The starting design is a 122-residue nanobody modelled against a transcriptional regulator from Pseudomonadota. It sits across the target's strands and a neighbouring helix, making contact mainly through CDR1 and CDR3.

Target sequence: MAKSTINQAVRIFYDKAVLPDGGIVEMVIWQVPEPVPPTTHGLKYRLFYGKDGERIVGYDNERGKGDHRHFKSRETAYRFVSSEKLVADFLADVDKARGDA

Starting nanobody: QVQLVETGGGLVQPGGSLRLSCTASGFTSSFHDMYWVRQAPGKGLEWLSGISGYSGETSYARSVKGRFTISRDNAKNTLYLQMNSLQPDDTAVYFCVKRSLIRVDGKYIDYWGQGTQVTVSS

Modelled complex:
């Protein structure tokens, strides 16, 4: 009958805005039933800021490569602490990217 | 995507009470500040009450302080407004508002529900 609902991912955070200059900020965090290797925390996430078809800031662990951060032309590993710090770190990077422009 | 749905409006006699509910259809964390706002016929928007995301601190407009109580049940993703001692000039469409964490140039971006009608008349 129903799709399997046992051990399904649950979206625990979502926020999205289209900025006056046409930039897009979108944040989604899921609680998943099993940690996504190589991470040991139980979250899956994609936090995105982009403009004119380009990603400028990104935090994600969706591709099985662990927690990682994209800021302009740099990609680095990200040290995950909590969902609250993750969102705060991402938004700080968005502010920085917009201020530098 | 987050949708906000208000319920609990209706017709009530002066002096009566109503409890409004606002349920988020998508899951959101308690990080967000939330508000109740109303718009009386032919009038502008009036902020009524808010609850802070992290702290849970509440605030009220002078026009409703002592009569209205905001509360939130994070487990149910539901915001409430208990309205007591209602009077005819409380007649309005009441909106639930969720403030995005995203700010642009010091300005907030808000998500609005569709609103629920409250009518106070004898």
């Amino acid at each position: 009958m129903a799709k399997s609902t046992i051990n399904q991912a649950v979206r625990i955070f979502y926020d999205k805005a289209v900025l006056p200059d046409g930039g897009i900020v979108e944040m989604v965090i899921w609680q998943v039933p099993e940690p996504v290797p190589p991470t040991t925390h139980g979250l899956k996430y994609r936090l995105f800021y982009g403009k004119d078809g380009e990603r400028i800031v990104g935090y994600d662990n969706e591709r099985g490569k662990g927690d990682h951060r994209h800021f302009k032309s740099r990609e680095t590993a990200y040290r995950f602490v909590s969902s609250e710090k993750l969102v705060a770190d991402f938004l700080a990077d968005v502010d920085k990217a917009r201020g530098d422009a | 995507q987050v949708q906000l749905v208000e319920t609990g409006g209706g017709l009530v006699q002066p002096g009566g009470s109503l409890r409004l509910s606002c349920t988020a259809s998508g899951f959101t964390s308690s990080f967000h500040d939330m508000y109740w706002v109303r718009q009386a016929p032919g009038k502008g928007l009036e902020w009524l009450s808010g609850i802070s995301g992290y702290s849970g601190e509440t605030s009220y407009a002078r026009s409703v302080k002592g009569r209205f109580t905001i509360s939130r049940d994070n487990a149910k993703n539901t915001l409430y407004l208990q309205m007591n001692s209602l009077q005819p000039d409380d007649t309005a469409v009441y909106f639930c508002v969720k403030r995005s964490l995203i700010r642009v140039d010091g300005k907030y971006i808000d998500y609005w529900g569709q609103g629920t009608q409250v009518t106070v008349s004898s």

Residues are numbered sequentially along each chain, without an antibody numbering scheme. All structures here are computational predictions, and every outcome comes from assessing the modelled interface, with nothing measured.

In CDR1, F27 lies against target R11, F31 against target F13 and E84, and H32 against target F13 and D15. Y54 in CDR2 also meets target E84. In CDR3, S100, Y111 and the backbone of L101 hydrogen-bond to target D15, and Y111 also bonds to the backbone of target K16. Binder L101 rests on target F13, I102 spans target D15, K16, A17, V25 and M27, and V104 meets target P20. From the framework, V2 touches target Y14. Each trial mutates the parent, the best design so far.

Trial 1. Carrying S52T, I102L and V104L, the nanobody is predicted to be a weaker binder than the parent. Binder S52 has no stable contact with the target, while I102 covers the strand surface around target A17, V25 and M27, and V104 meets target P20. The variant cannot be placed reliably, so its contacts are unknown. Leucine keeps both CDR3 positions hydrophobic but branches farther from the backbone, so shape may matter, though no single mutation can be blamed. The starting design remains the parent.

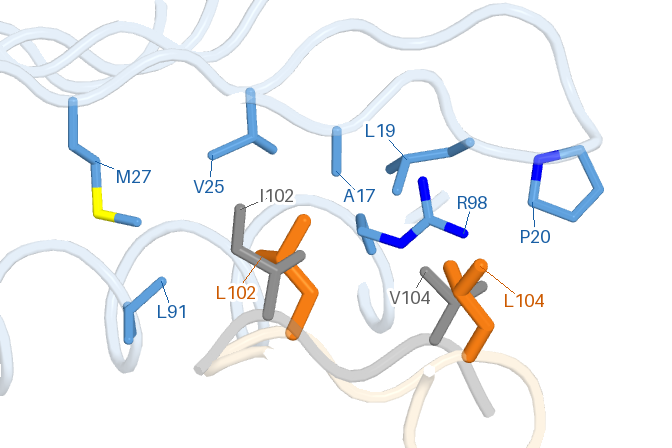
I102L and V104L are shown with target A17, L19, P20, V25, M27 and L91, with old side chains in gray, new ones in orange and target residues in blue. Only one of the repeated predictions is pictured each time, with dashes for its possible hydrogen bonds; the discussion ignores those that don't recur across predictions.

Trial 2. With H32Y and K98Y applied, predicted binding to the target is greatly enhanced. Binder Y32 keeps the histidine's contact with target F13 and now hydrogen-bonds to target D15. Tyrosine suits such a site, offering a ring to the phenylalanine and a hydroxyl to the carboxylate. Binder K98 only grazes target Y14, and Y98 has no lasting contact, so position 32 is the likelier source of the gain, although the trial does not separate them.

The pose also shifts. Binder S30 gains a hydrogen bond to target E84, F31 reaches target I29, and Y54 reaches target K85, while S100, L101 and Y111 give up their hydrogen bonds to target D15. Both mutations go forward.

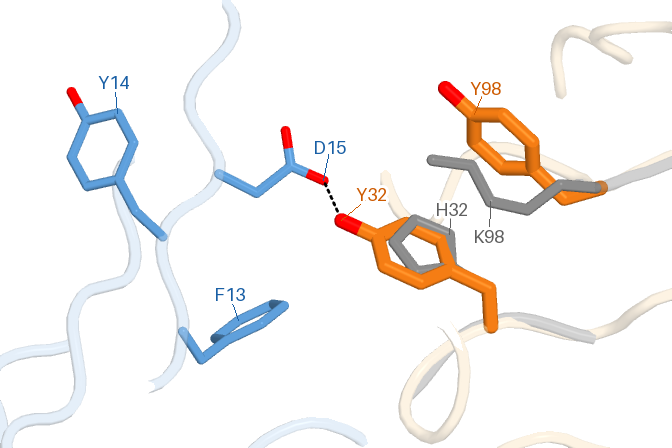
H32Y and K98Y are shown with target F13, Y14 and D15, the old binder overlaid on the new pose.

Trial 3. Scoring D110Y predicts better binding to the target. Neither aspartate nor tyrosine at this CDR3 position stays in touch with the target, so the contacts do not explain the gain. An effect of removing a negative charge, or of altering the loop's shape, is conjecture. D110Y joins the parent.

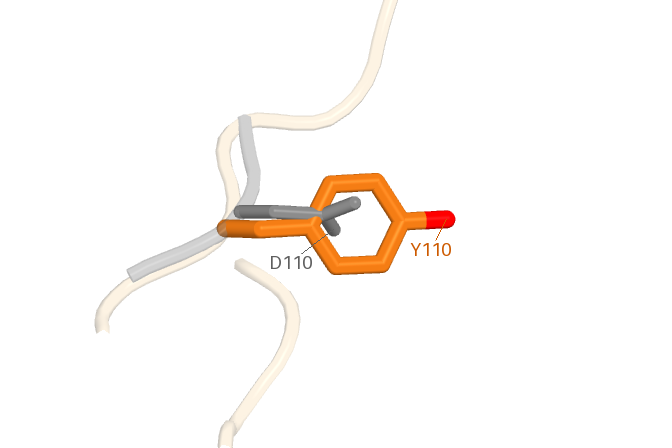
D110Y is shown, with no target residue near enough to draw.

Trial 4. Variant S30R behaves in the prediction as a severely compromised binder. In the parent, the small S30 of CDR1 hydrogen-bonds to target E84. Arginine could in principle pair with that glutamate, but the variant yields no trustworthy pose in which to check. Complementary charge alone appears insufficient in this parent, which keeps S30.

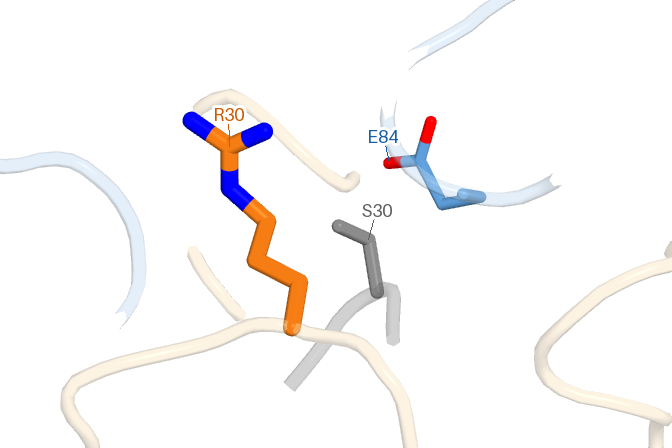
S30R is shown beside target E84, the variant overlaid on the earlier design's pose.

Trial 5. Here T28F, F31V and I102M are examined, and computed binding is sharply diminished. Binder F28 still hydrogen-bonds to the backbone of target I12, using its own backbone, and also lies against target F13, S83 and E84. The smaller V31 keeps target F13, E84 and V87 but loses I29 and S83. Binder M102 keeps target V25 and trades A17 and M27 for L91. Poorer coverage of the hydrophobic strand surface may outweigh what the new ring adds. None of these mutations is kept.

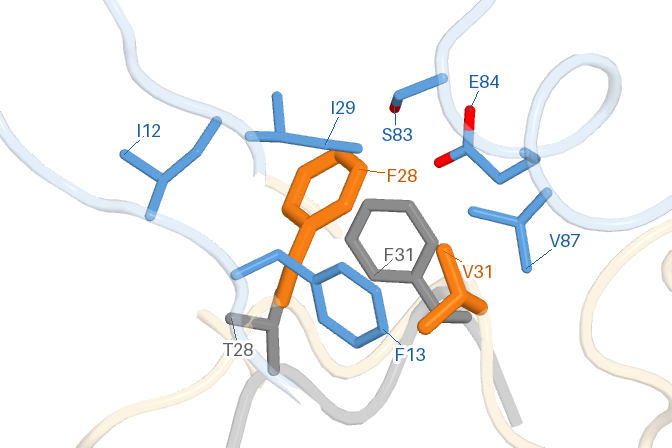
F31V and T28F are shown with target I12, F13, I29, S83, E84 and V87.

Trial 6. Carrying Y54D, the nanobody is expected to bind more weakly than the parent. Binder Y54 lies along the target helix at K85 and A88, whereas D54 reaches only A88. No salt bridge to the lysine appears, which suggests that a broad side chain lying against it is worth more here than a short one of opposite charge. Y54 stays.

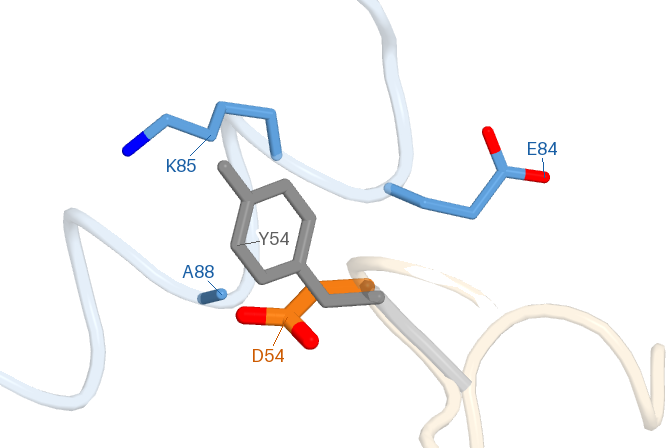
Y54D is shown with target E84, K85 and A88.

Trial 7. With T28F applied alone, modelled binding is reduced. Binder T28 hydrogen-bonds to the backbone of target I12, and in this variant F28 merely rests against that residue. A phenyl ring has no hydroxyl to offer an exposed strand backbone, which may account for the loss. The parent keeps its threonine.

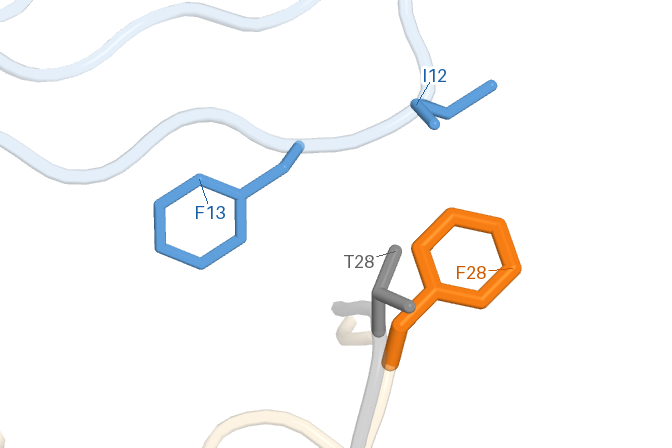
T28F is shown with target I12 and F13.

Trial 8. Scoring S30L suggests poorer predicted binding. Binder L30 still touches target E84, but the serine's hydrogen bond is gone. The likely cost is a nonpolar side chain placed against a carboxylate that has lost a polar partner. The mutation is dropped.

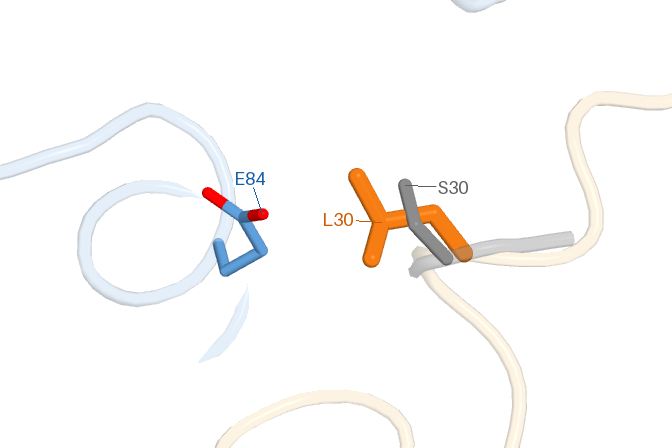
S30L is shown beside target E84.

Trial 9. Variant R103F with V104I is modelled as a badly compromised binder. In the parent, R103 forms a salt bridge with target D95, whereas F103 only brushes target L91. Binder position 104 leaves target P20 for L19, L91 and V94.

The pose shifts, with effects as far away as CDR1. Binder T28 moves its hydrogen bond from the backbone of target I12 to that of R11, the backbone of binder G26 bonds to target R11, and V2 touches target Y14. Meanwhile S30 loses its bond to target E84, and F31 loses target I29. The salt bridge may help hold the whole binder in register, though V104I could share the blame. The parent is unchanged.

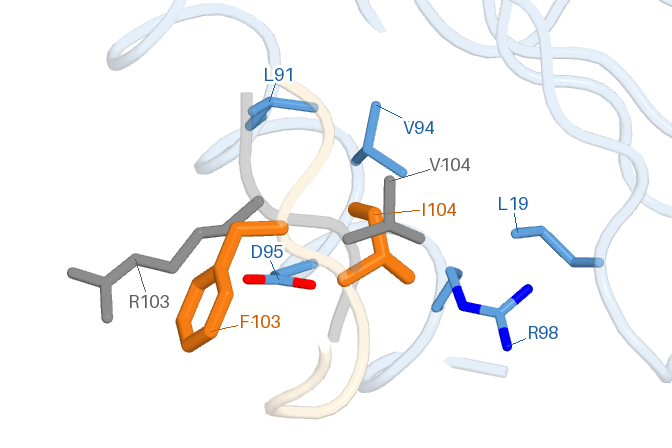
V104I and R103F are shown with target L19, L91, V94, D95 and R98, the old binder overlaid on the new pose.

Trial 10. Here Y54F and V104L are examined, and predicted binding is greatly diminished. Binder F54 meets target K85 and A88 just as tyrosine does, while L104 only skims target V18 and P20 in place of the valine's firm contact with P20. The visible change is thus at position 104, but a cost from removing the tyrosine hydroxyl cannot be excluded. Neither mutation is retained.

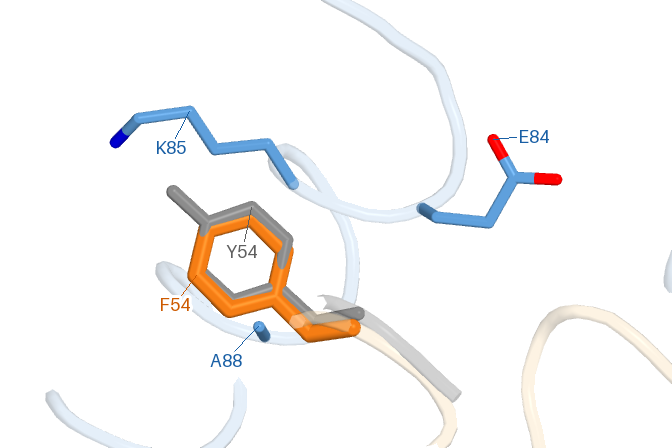
Y54F is shown with target E84, K85 and A88.

Trial 11. Carrying F31L, the nanobody is predicted to be a far weaker binder than the parent. Binder F31 bridges F13 and I29 on the target's strands and S83, E84 and V87 on its helix. With leucine, no dependable pose emerges. Since this is the only mutation, hydrophobicity alone appears inadequate at position 31, and the size and flatness of the ring probably matter. F31 stays.

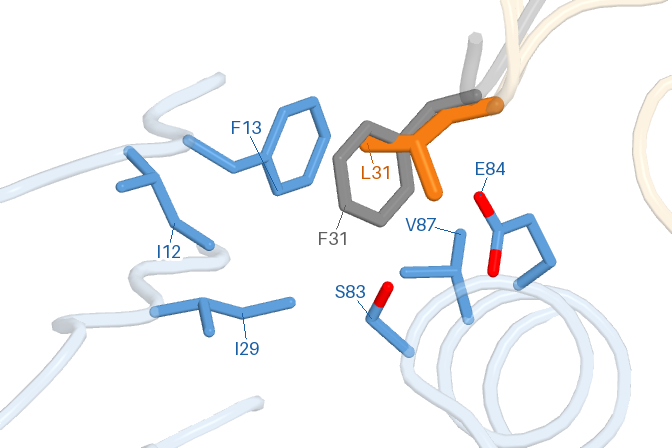
F31L is shown with target I12, F13, I29, S83, E84 and V87.

Trial 12. With S30D, F31I and D105P applied, computed binding is much reduced. The variant's placement is too uncertain for its contacts to be read. Judging from the parent, D30 would put a negative charge beside target E84, and I31 removes the bridging ring. Binder D105 hardly reaches target P20, but proline could constrain CDR3. Any of these could contribute, and all are discarded.

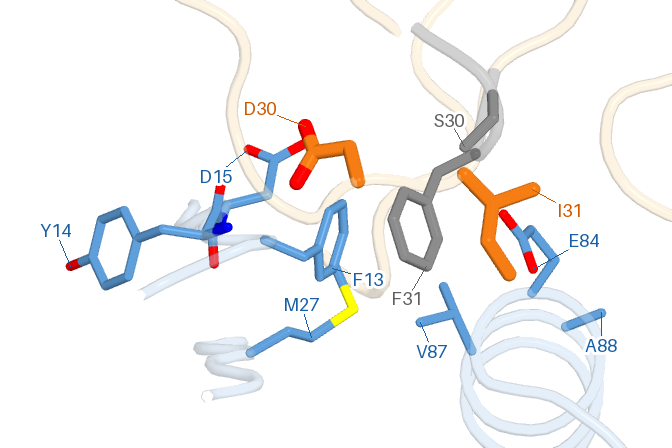
F31I and S30D are shown with target F13, D15, M27, E84 and V87, the variant overlaid on the earlier design's pose.

Trial 13. Scoring S30R, Y98K and V104M together predicts better binding. Binder R30 forms a salt bridge with target E84 and a hydrogen bond to target S83, where serine bonds only to E84. The longer, flexible M104 keeps target P20 and extends to the hydrophobic L19. Binder position 98 returns to lysine, still without a stable contact, so Y98 is dispensable in this combination.

S30R alone is strongly unfavorable in trial 4, so its value seems to depend on K98, M104 or both, for reasons the contacts do not reveal. All three mutations pass into the parent.

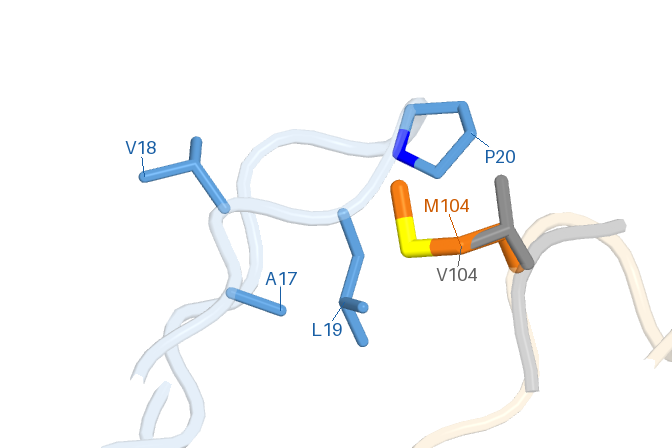
V104M is shown with target A17, V18, L19 and P20.

Trial 14. The variant with R30M, F31I and L101Y behaves computationally as a severely compromised binder. It has no reliable pose, so only the parent's contacts offer clues. Methionine cannot reproduce the polar bonds of R30 to target S83 and E84, isoleucine lacks the ring of F31, and tyrosine may be too bulky where L101 fits against target F13 and L91. The parent stands.

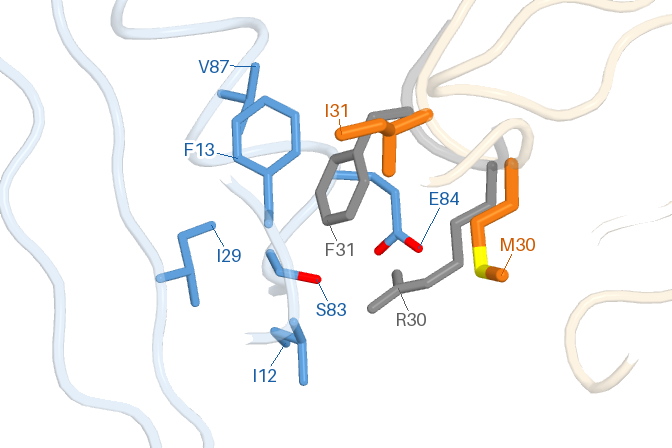
F31I and R30M are shown with target I12, F13, I29, S83, E84 and V87, the variant overlaid on the earlier design's pose.

Trial 15. Here R30S, Y54L and M104L are examined, and modelled binding is diminished. Binder S30 scarcely reaches target E84, and both the salt bridge and the bond to target S83 disappear. L54 keeps the tyrosine's contacts with target E84, K85 and A88, while L104 holds target L19 but loses P20. The losses at binder positions 30 and 104 are the most apparent explanation, though neither is tested alone. Nothing goes forward.

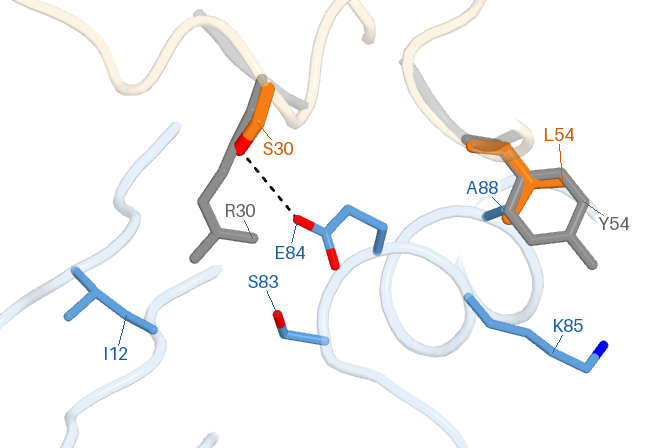
Y54L and R30S are shown with target I12, S83, E84, K85 and A88.

Trial 16. Carrying L101M, the nanobody is expected to be a much weaker binder than the parent. Binder M101 keeps the leucine's contacts with target F13 and L91 and even adds V87, so the contacts do not account for the drop. Perhaps the branched leucine fits more snugly than a longer, more flexible chain. L101 stays.

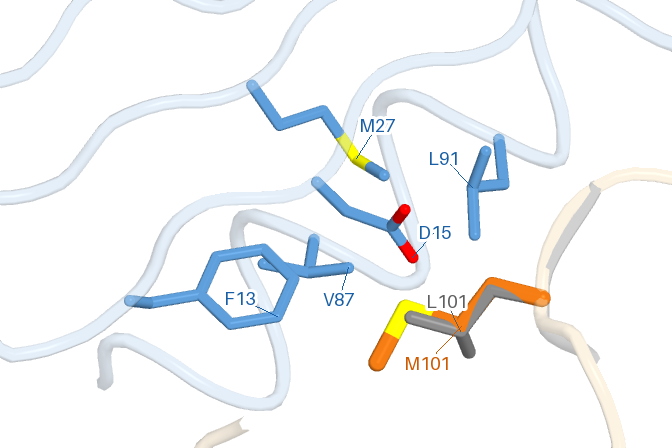
L101M is shown with target F13, D15, M27, V87 and L91.

Trial 17. With F31A, Y54D and D105L applied, predicted binding is heavily reduced. The variant cannot be positioned with confidence. Alanine removes nearly all of the side chain that bridges the target's strands and helix, and Y54D is already unfavorable alone in trial 6. The effect of replacing binder D105, which rests on target P20 in this parent, cannot be separated from these. All three are dropped.

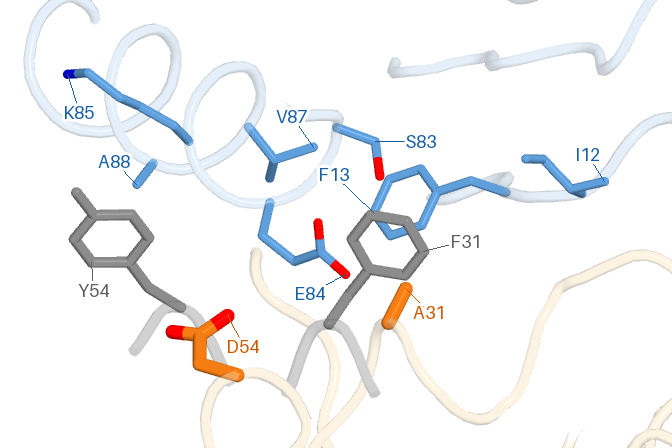
F31A and Y54D are shown with target F13, S83, E84, K85, V87 and A88.

Trial 18. Scoring R30L, F31I and Y32S predicts far poorer binding. The nanobody adopts a different pose, in which L30 and I31 hydrogen-bond through their backbones to target D15, and I31 lies against target F13, D15 and M27. Both positions have lost the target helix. Binder S32 makes no lasting contact where Y32 engages target F13 and D15. Together, the parent's CDR1 side chains appear to set the binder's orientation, and they are retained.

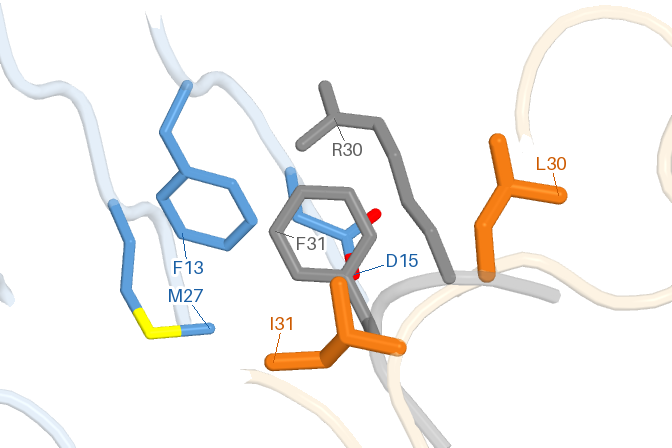
F31I and R30L are shown with target F13, D15 and M27, the old binder overlaid on the new pose.

The best design overall comes from trial 13 and differs from the start by S30R, H32Y, V104M and D110Y. It is predicted to bind far better than the starting nanobody, and its interface is modelled with confidence.

Final sequence: QVQLVETGGGLVQPGGSLRLSCTASGFTSRFYDMYWVRQAPGKGLEWLSGISGYSGETSYARSVKGRFTISRDNAKNTLYLQMNSLQPDDTAVYFCVKRSLIRMDGKYIYYWGQGTQVTVSS

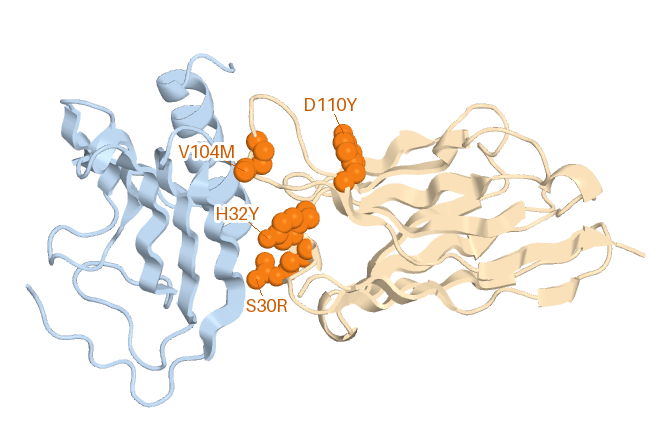
The whole final complex is shown with the target in pale blue, the binder in pale orange and the side chains that differ from the start as orange spheres.

Against this target, the predictions favor a binder that covers the hydrophobic surface between strands and helix and supplies polar partners to the acidic residues around it. In CDR1, that means phenylalanine at 31 against target F13, I29 and V87, and tyrosine at 32 reaching target F13 and D15. Threonine at 28 suits the backbone of target I12. Position 30 does best with a hydrogen-bond donor for target E84, with arginine favored only alongside K98 and M104. In CDR2, tyrosine at 54 provides a broad face for the target helix.

In CDR3, the favored design has leucine at 101 against target F13 and L91, isoleucine at 102 over target A17, V25 and M27, arginine at 103 paired with target D95, and methionine at 104 on target L19 and P20. Of these, only position 101 is tested alone. Tyrosine at 110 also helps, without a stable contact.

The predictions argue against aliphatic replacements for binder F31, nonpolar residues at 30, phenylalanine at 28, aspartate at 54 and methionine at 101. Less directly, they disfavor leucine at 104 and removal of the charge at 103. Even conservative hydrophobic swaps can carry a large predicted cost on this surface, so side-chain shape deserves as much attention as chemical class.